Mutational analysis of an antibody Fv designed against a thioesterase domain-containing protein

The target was a thioesterase domain-containing protein from Alphaproteobacteria. The site comprised several β-strands and their adjoining loops, with hydrophobic side chains lying among charged ones. All structures and binding effects described here were predicted by computation, and none was measured.

Target sequence: MPSAQPDPAGPRVRASGCQQMVGFRIDLSHADGHARCHLDIGAQHLNSQDVLHGGIIAMVMDVACGNAASAYFDRQEHPPVVTVSLNTNYLAAVDRGRVTGIGRVTGGGRKLAYVNGELLHEDGTLIATATGVFKRHRLVR

Starting Fv sequence: VH: EVQLQESGPSLVKPSQTLSLTCSVTGDSVSRGLWSWIRKFPGNKLEYMGYIDLTGYTDYHPSLKSRISITRDTSKNQYYLQLNSVTTEDTATYYCARGGAFYWGQGTSVTVSS VL: DIVLTQSPATLSVTPGDSVSLSCRASQSVGSFLHWYQQKSHESPRLLIKYADVLQSGIPSRFSGSGSGTDFTLSINSVETEDFGMYFCQQSDDYPPTFGGGTKLEIK

The predicted pose of the binder on its target:
Amino acid sequence: MPSAQPDPAGPRVRASGCQQMVGFRIDLSHADGHARCHLDIGAQHLNSQDVLHGGIIAMVMDVACGNAASAYFDRQEHPPVVTVSLNTNYLAAVDRGRVTGIGRVTGGGRKLAYVNGELLHEDGTLIATATGVFKRHRLVR
Amino acid sequence: EVQLQESGPSLVKPSQTLSLTCSVTGDSVSRGLWSWIRKFPGNKLEYMGYIDLTGYTDYHPSLKSRISITRDTSKNQYYLQLNSVTTEDTATYYCARGGAFYWGQGTSVTVSS
Amino acid sequence: DIVLTQSPATLSVTPGDSVSLSCRASQSVGSFLHWYQQKSHESPRLLIKYADVLQSGIPSRFSGSGSGTDFTLSINSVETEDFGMYFCQQSDDYPPTFGGGTKLEIK
């Protein structure tokens, strides 16, 4: 579970409340430099039709895209970012297994990053796609 | 319905490059995740690697120095290239959709002089 | 790499018998364990995914159970078409790995 997340340093790594509640894992270890967000689907992630909830789908892609934008702005410092927009297209339903959101920066400048996202099931199914704009958030010392 | 069919030579000499093609119908290689798996004599199965919708590839650590998986989305095909083969590479080779879930027919490859 | 150990290596039975095939993982794989059947001259066919989810088109005499490290494929009242090789496969950690197989053969 360890990632290149910025803070705080030390023997403990603190996950966000959302990450603790939902259980996704951030992965910045791939050689292509794209950010990934993994989720093992559990019952708590399903909607009333017993398929992966559209909000969870969007969140997994937002996390992947946001981490891609963060790495784009500064790979070592990994600054915090905020979502300006995320437009999602839902393509297929899944109800079990491991899904992976993949975020890739397609352009940007010092303050904004444009990101494409995809959510892929381990069986090869493309679950959803997204396009987004992310803004670098200035850290306060 | 997704169908995968392997093609390529059945005999390759040691030190040569093994090249196989997987032809896919019923789905697009530009989406999803596409794998190569091989079955050795004696029924041992080995996952070789994959290419995903972004074009990212990852390979079994023991093969990383000599394997390449590529695709041609206009032909709806993806490919295995395995360099510097030895008799230890004699196997039935399968293409698969996903990590392993849906398999092609398989093609037998013998590496011998 | 996660090692999957299947037992027995060979299981000789008469049609009508009920059997259980074992797969044991060297570390927990949660429910990320799948079962395949491979008959002579055919490709592997997915029977069970995620330990216990029977695939469409697979007879209900097949079932799967287990989690963590110990998994079982059960065949209730074996039919002649069931003879062949059975493999387990884990997808919890890269690379995916396979068990050595169990050959189900006629007695």

Antibody residues are marked HC (heavy chain) or LC (light chain) and numbered sequentially along each chain, not by an antibody scheme. Each mutant was made from, and compared with, the running best, initially the starting Fv.

HC G98N added a side chain to a CDR-H3 glycine that grazed target Glu122, Asp123 and Gly124. The mutant was predicted to lose affinity and was discarded. The asparagine lay against target Asp123, but the Fv shifted. HC Leu53 gained a contact with target Leu120 while HC Leu33 lost it, HC Arg31 left target Leu126, and the salt bridge from HC Asp52 to target Arg36 broke. There was probably too little room for asparagine in the original orientation.

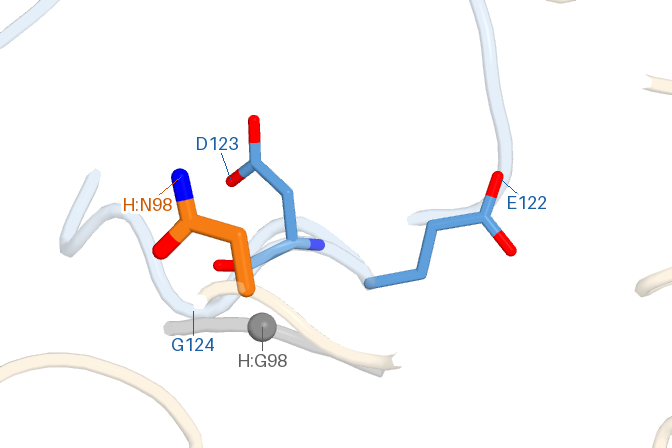
HC G98N is shown beside target Glu122, Asp123 and Gly124, with the old residue in gray, the new one in orange and the target residues in blue. Only one of the repeated predictions is pictured each time, with dashes for its possible hydrogen bonds; the text goes by what most predictions agree on, which may be fewer bonds.

LC F32I replaced a CDR-L1 ring that rested on target Asp40, Gly97, Arg98 and Glu122. The mutant was expected to associate far less readily than the running best and was dropped. Its complex could not be modelled reliably, but a branched isoleucine may have been unable to cover the same surface as the flat ring.

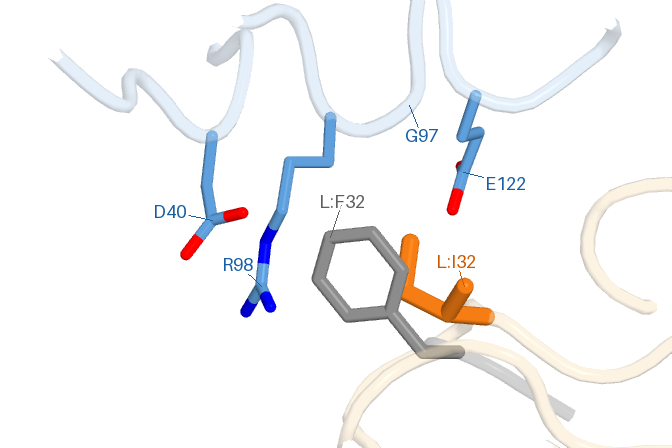
LC F32I is shown with target Asp40, Gly97, Arg98 and Glu122.

HC R31H altered a CDR-H1 arginine that lay against target Leu126. The computed result was a loss in affinity, and the mutation was not kept. Histidine made no lasting contact with the target, possibly because it lacked the long, flexible stem needed to reach the leucine.

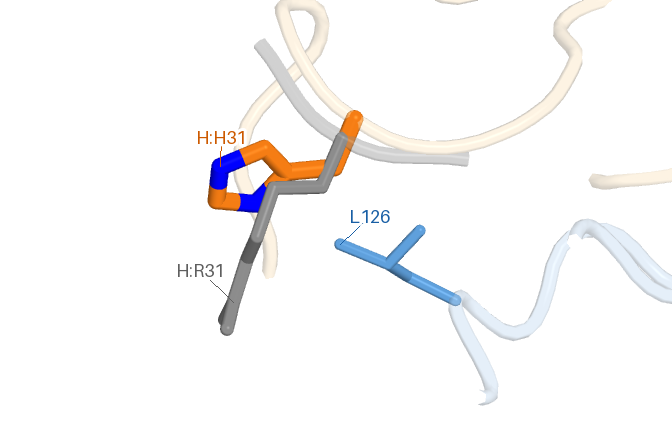
HC R31H is shown with target Leu126.

HC Y56K removed a CDR-H2 tyrosine that contacted target His30 and Asp32 and hydrogen-bonded to the former. Predicted binding was judged far worse than that of the running best, and the mutant was discarded. No dependable binding geometry emerged. Any attraction between lysine and target Asp32 apparently failed to make up for the ring, and nearby target Arg36 may have repelled the new charge.

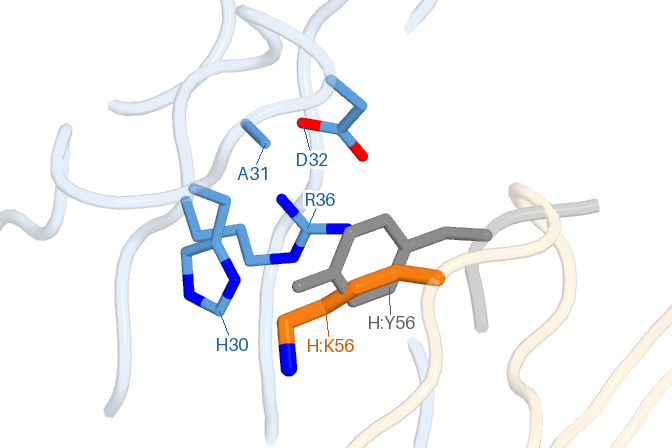
HC Y56K is shown with target His30, Ala31, Asp32 and Arg36.

LC S91K changed a CDR-L3 serine that hydrogen-bonded to target Glu122. Modelled binding stayed about level, so the running best stood. The lysine only brushed target Arg98 and Glu122, forming no salt bridge. The backbone hydrogen bond between HC Gly99 and target Glu122 was also lost, but HC Arg97 gained one to the backbone of target Gly124, which may have offset the losses.

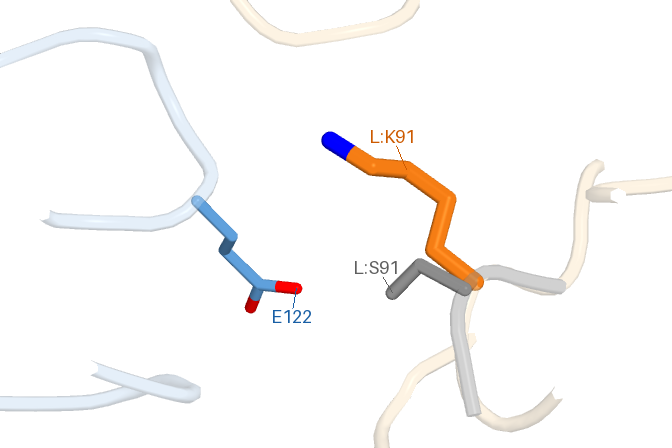
LC S91K is shown with target Glu122.

LC Y94F removed the hydroxyl from a CDR-L3 tyrosine with no persistent target contact. Predicted affinity remained about the same, and the mutation was not adopted. The phenylalanine merely skimmed target Ser3, suggesting that the hydroxyl contributed little at this peripheral position.

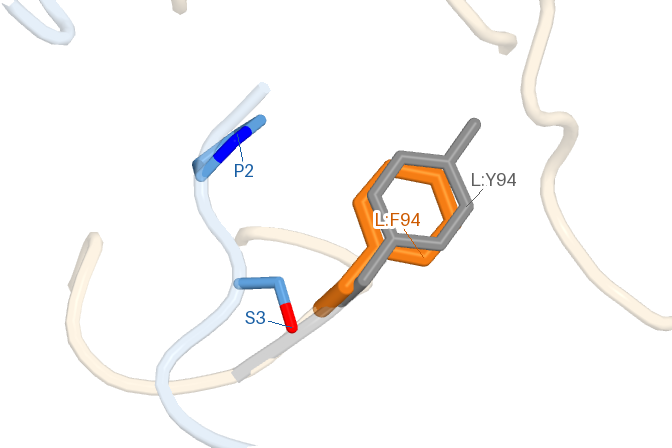
LC Y94F is shown with target Pro2 and Ser3.

HC R31K returned to the CDR-H1 arginine on target Leu126. The mutant was predicted to gain affinity and became the running best. Lysine kept that contact, probably because, unlike histidine, it offered a long aliphatic stem. The contacts did not explain its advantage over arginine.

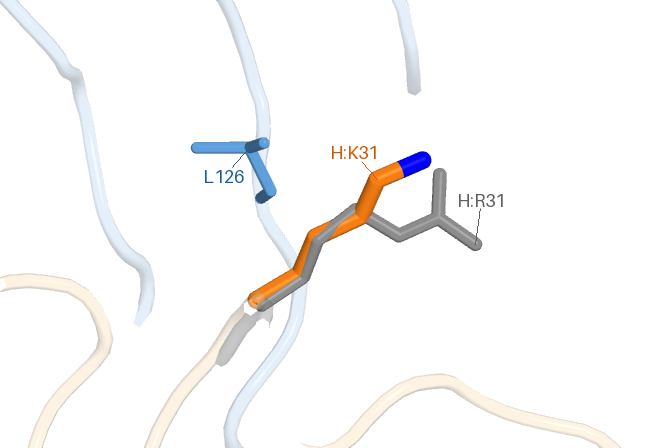
HC R31K is shown with target Leu126.

HC S28L, added to HC R31K, replaced a CDR-H1 serine that did not stably engage the target. This mutant was expected to associate more readily than the running best and took its place, carrying both mutations forward. Leucine made no stable target contact either, so the gain had no evident cause at the interface, although an effect on loop conformation was possible.

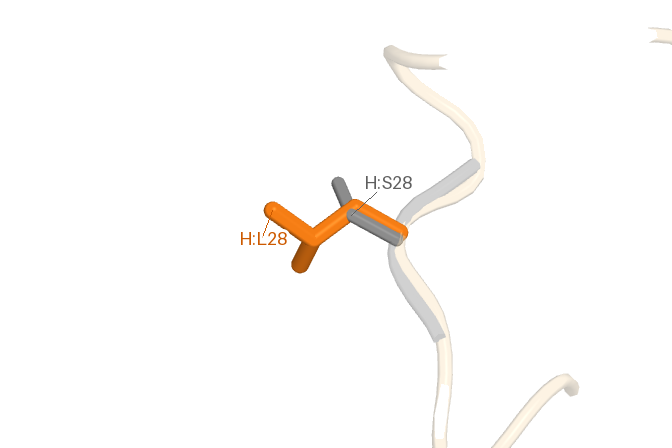
HC S28L is shown with no target residue near enough to be drawn.

LC Y94F was then made in the HC S28L/R31K background, where the tyrosine still lacked a consistent target contact. The computed result was essentially no change in affinity, and tyrosine was retained. Phenylalanine also failed to engage the target, and a new contact between LC Tyr50 and target His121 apparently added little.

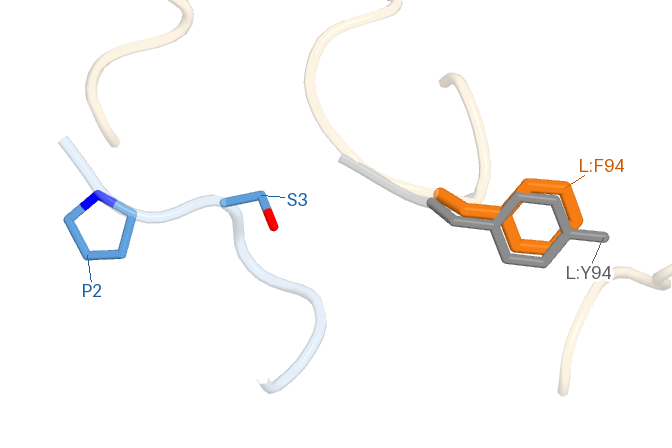
LC Y94F is shown with target Pro2 and Ser3.

HC L53R placed a charge at a CDR-H2 position where leucine sat against target Glu118 and Leu126. Predicted binding was judged far worse, and the mutant was dropped. The Fv could not be placed on the target with confidence. Despite the prospect of pairing with Glu118, a bulky, charged arginine probably suited the hydrophobic patch of target Ile102, Leu120 and Leu126 poorly.

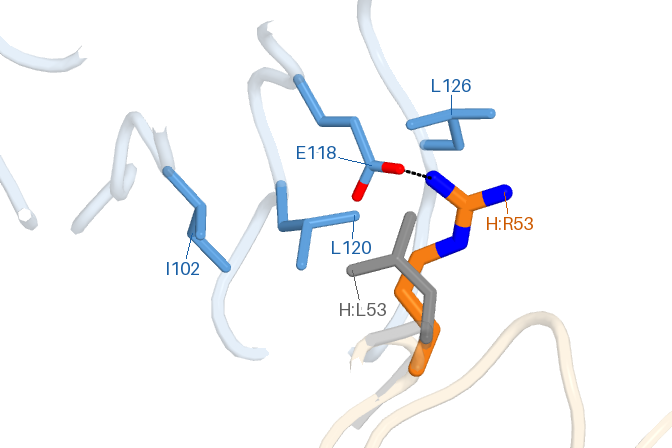
HC L53R is shown with target Ile102, Glu118, Leu120 and Leu126.

HC R97I replaced a CDR-H3 arginine that, in the running best, rested on target Gly124. Modelled binding fell sharply, and arginine was retained. Isoleucine only grazed target Asp123, and HC Phe101 lost its contact with target Glu122, although LC Tyr50 gained one with target His121. The shorter, branched side chain may have unsettled the fit of CDR-H3 while removing a positive charge beside an acidic loop.

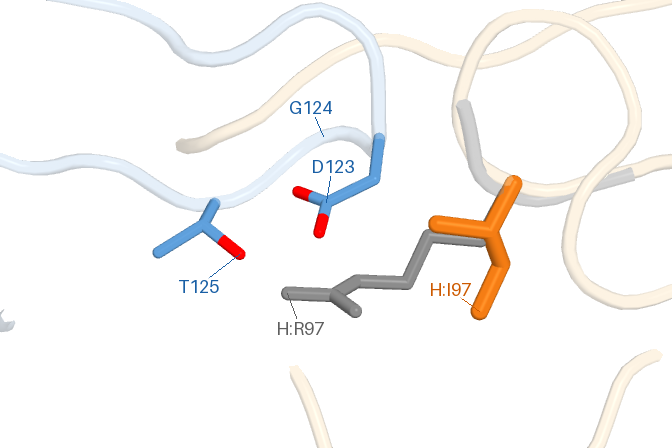
HC R97I is shown with target Asp123, Gly124 and Thr125.

HC G32R changed a CDR-H1 glycine in marginal contact with target Leu120 and Gly124. Predicted affinity dropped steeply, and the mutation was not kept. The new arginine settled on target Gly124, which HC Arg97 left while gaining a hydrogen bond to the backbone of target Asp123. HC Tyr56 reached target Arg36, but HC Lys31 lost target Leu126. The added bulk seemed to displace its neighbors from useful contacts.

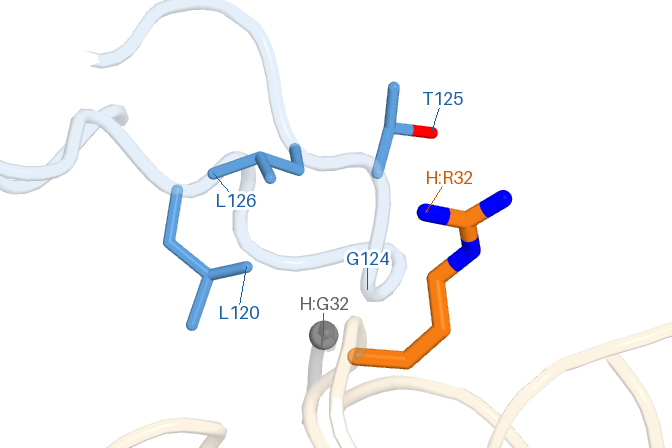
HC G32R is shown with target Leu120, Gly124, Thr125 and Leu126.

HC Y56E introduced an acid in place of the tyrosine lying on target His30 and Asp32. The mutant was predicted to lose affinity and was discarded. Glutamate contacted and hydrogen-bonded to His30 but brought its negative charge close to Asp32. Elsewhere, HC Thr54 gained a hydrogen bond to target Asp32, and LC Tyr50 met target His121. Repulsion may have contributed, but because lysine was also disfavored here, loss of the ring was the likelier shared cause.

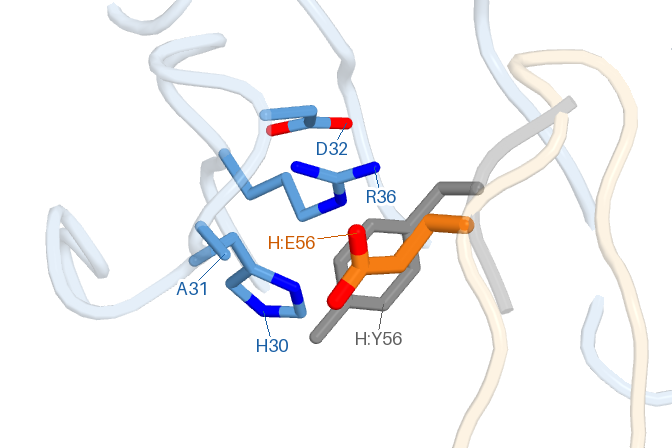
HC Y56E is shown with target His30, Ala31, Asp32 and Arg36.

HC R97Q substituted a neutral, polar side chain for the arginine on target Gly124. The mutant was expected to associate far less readily than the running best and was dropped. Like isoleucine, glutamine lost Gly124 and scarcely reached target Asp123. Since it was unbranched, the two results together pointed to the length or charge of arginine as the missing feature.

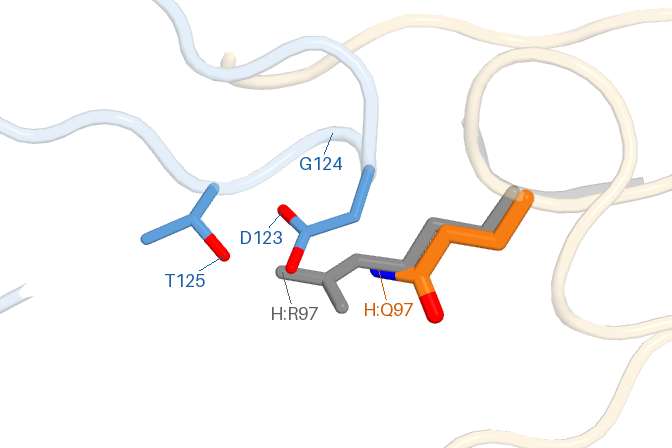
HC R97Q is shown with target Asp123, Gly124 and Thr125.

The best design overall was HC S28L/R31K, with the LC unchanged. It was predicted to bind far better than the starting Fv, and its interface was modelled with confidence.

Final Fv sequence: VH: EVQLQESGPSLVKPSQTLSLTCSVTGDLVSKGLWSWIRKFPGNKLEYMGYIDLTGYTDYHPSLKSRISITRDTSKNQYYLQLNSVTTEDTATYYCARGGAFYWGQGTSVTVSS VL: DIVLTQSPATLSVTPGDSVSLSCRASQSVGSFLHWYQQKSHESPRLLIKYADVLQSGIPSRFSGSGSGTDFTLSINSVETEDFGMYFCQQSDDYPPTFGGGTKLEIK

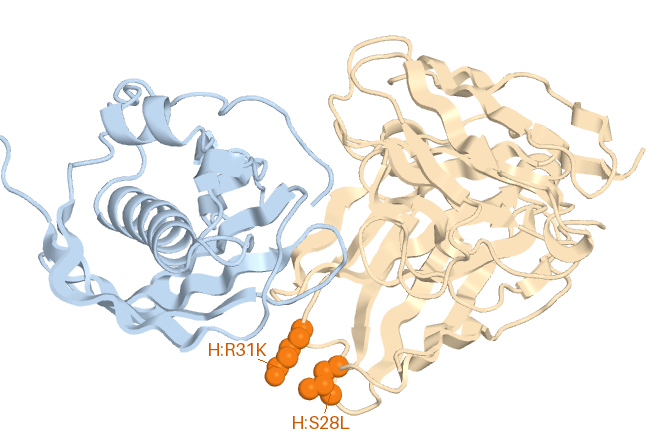
The final complex is shown with the target in pale blue, the Fv in pale orange and the HC S28L/R31K side chains as orange spheres.

Overall, the predictions favored a binder that enclosed the target loop from Glu122 to Gly124. Target Glu122 made hydrogen bonds with LC Tyr50, LC Ser91 and the HC Gly99 backbone, while HC Leu33, Arg97, Phe101 and Tyr102 lined the loop. Salt bridges, not probed by direct mutation, joined HC Asp52, LC Asp52 and LC Asp92 to target Arg36, Arg96 and Arg98, respectively.

Among the residues compared, the predictions favored aromatic rings at LC 32 and HC 56, hydrophobic leucine at HC 53, a long, positive arginine at HC 97, and glycine at HC 32 and HC 98. In CDR-H1 they also preferred lysine at HC 31, against target Leu126, and leucine at HC 28, outside the direct interface. Lysine at LC 91 and phenylalanine at LC 94 were tolerated without benefit. The changes to avoid were replacing either contacting ring, putting arginine on the hydrophobic patch, using shorter, neutral residues at HC 31 or HC 97, and adding bulk at the two glycines, even where this created new contacts.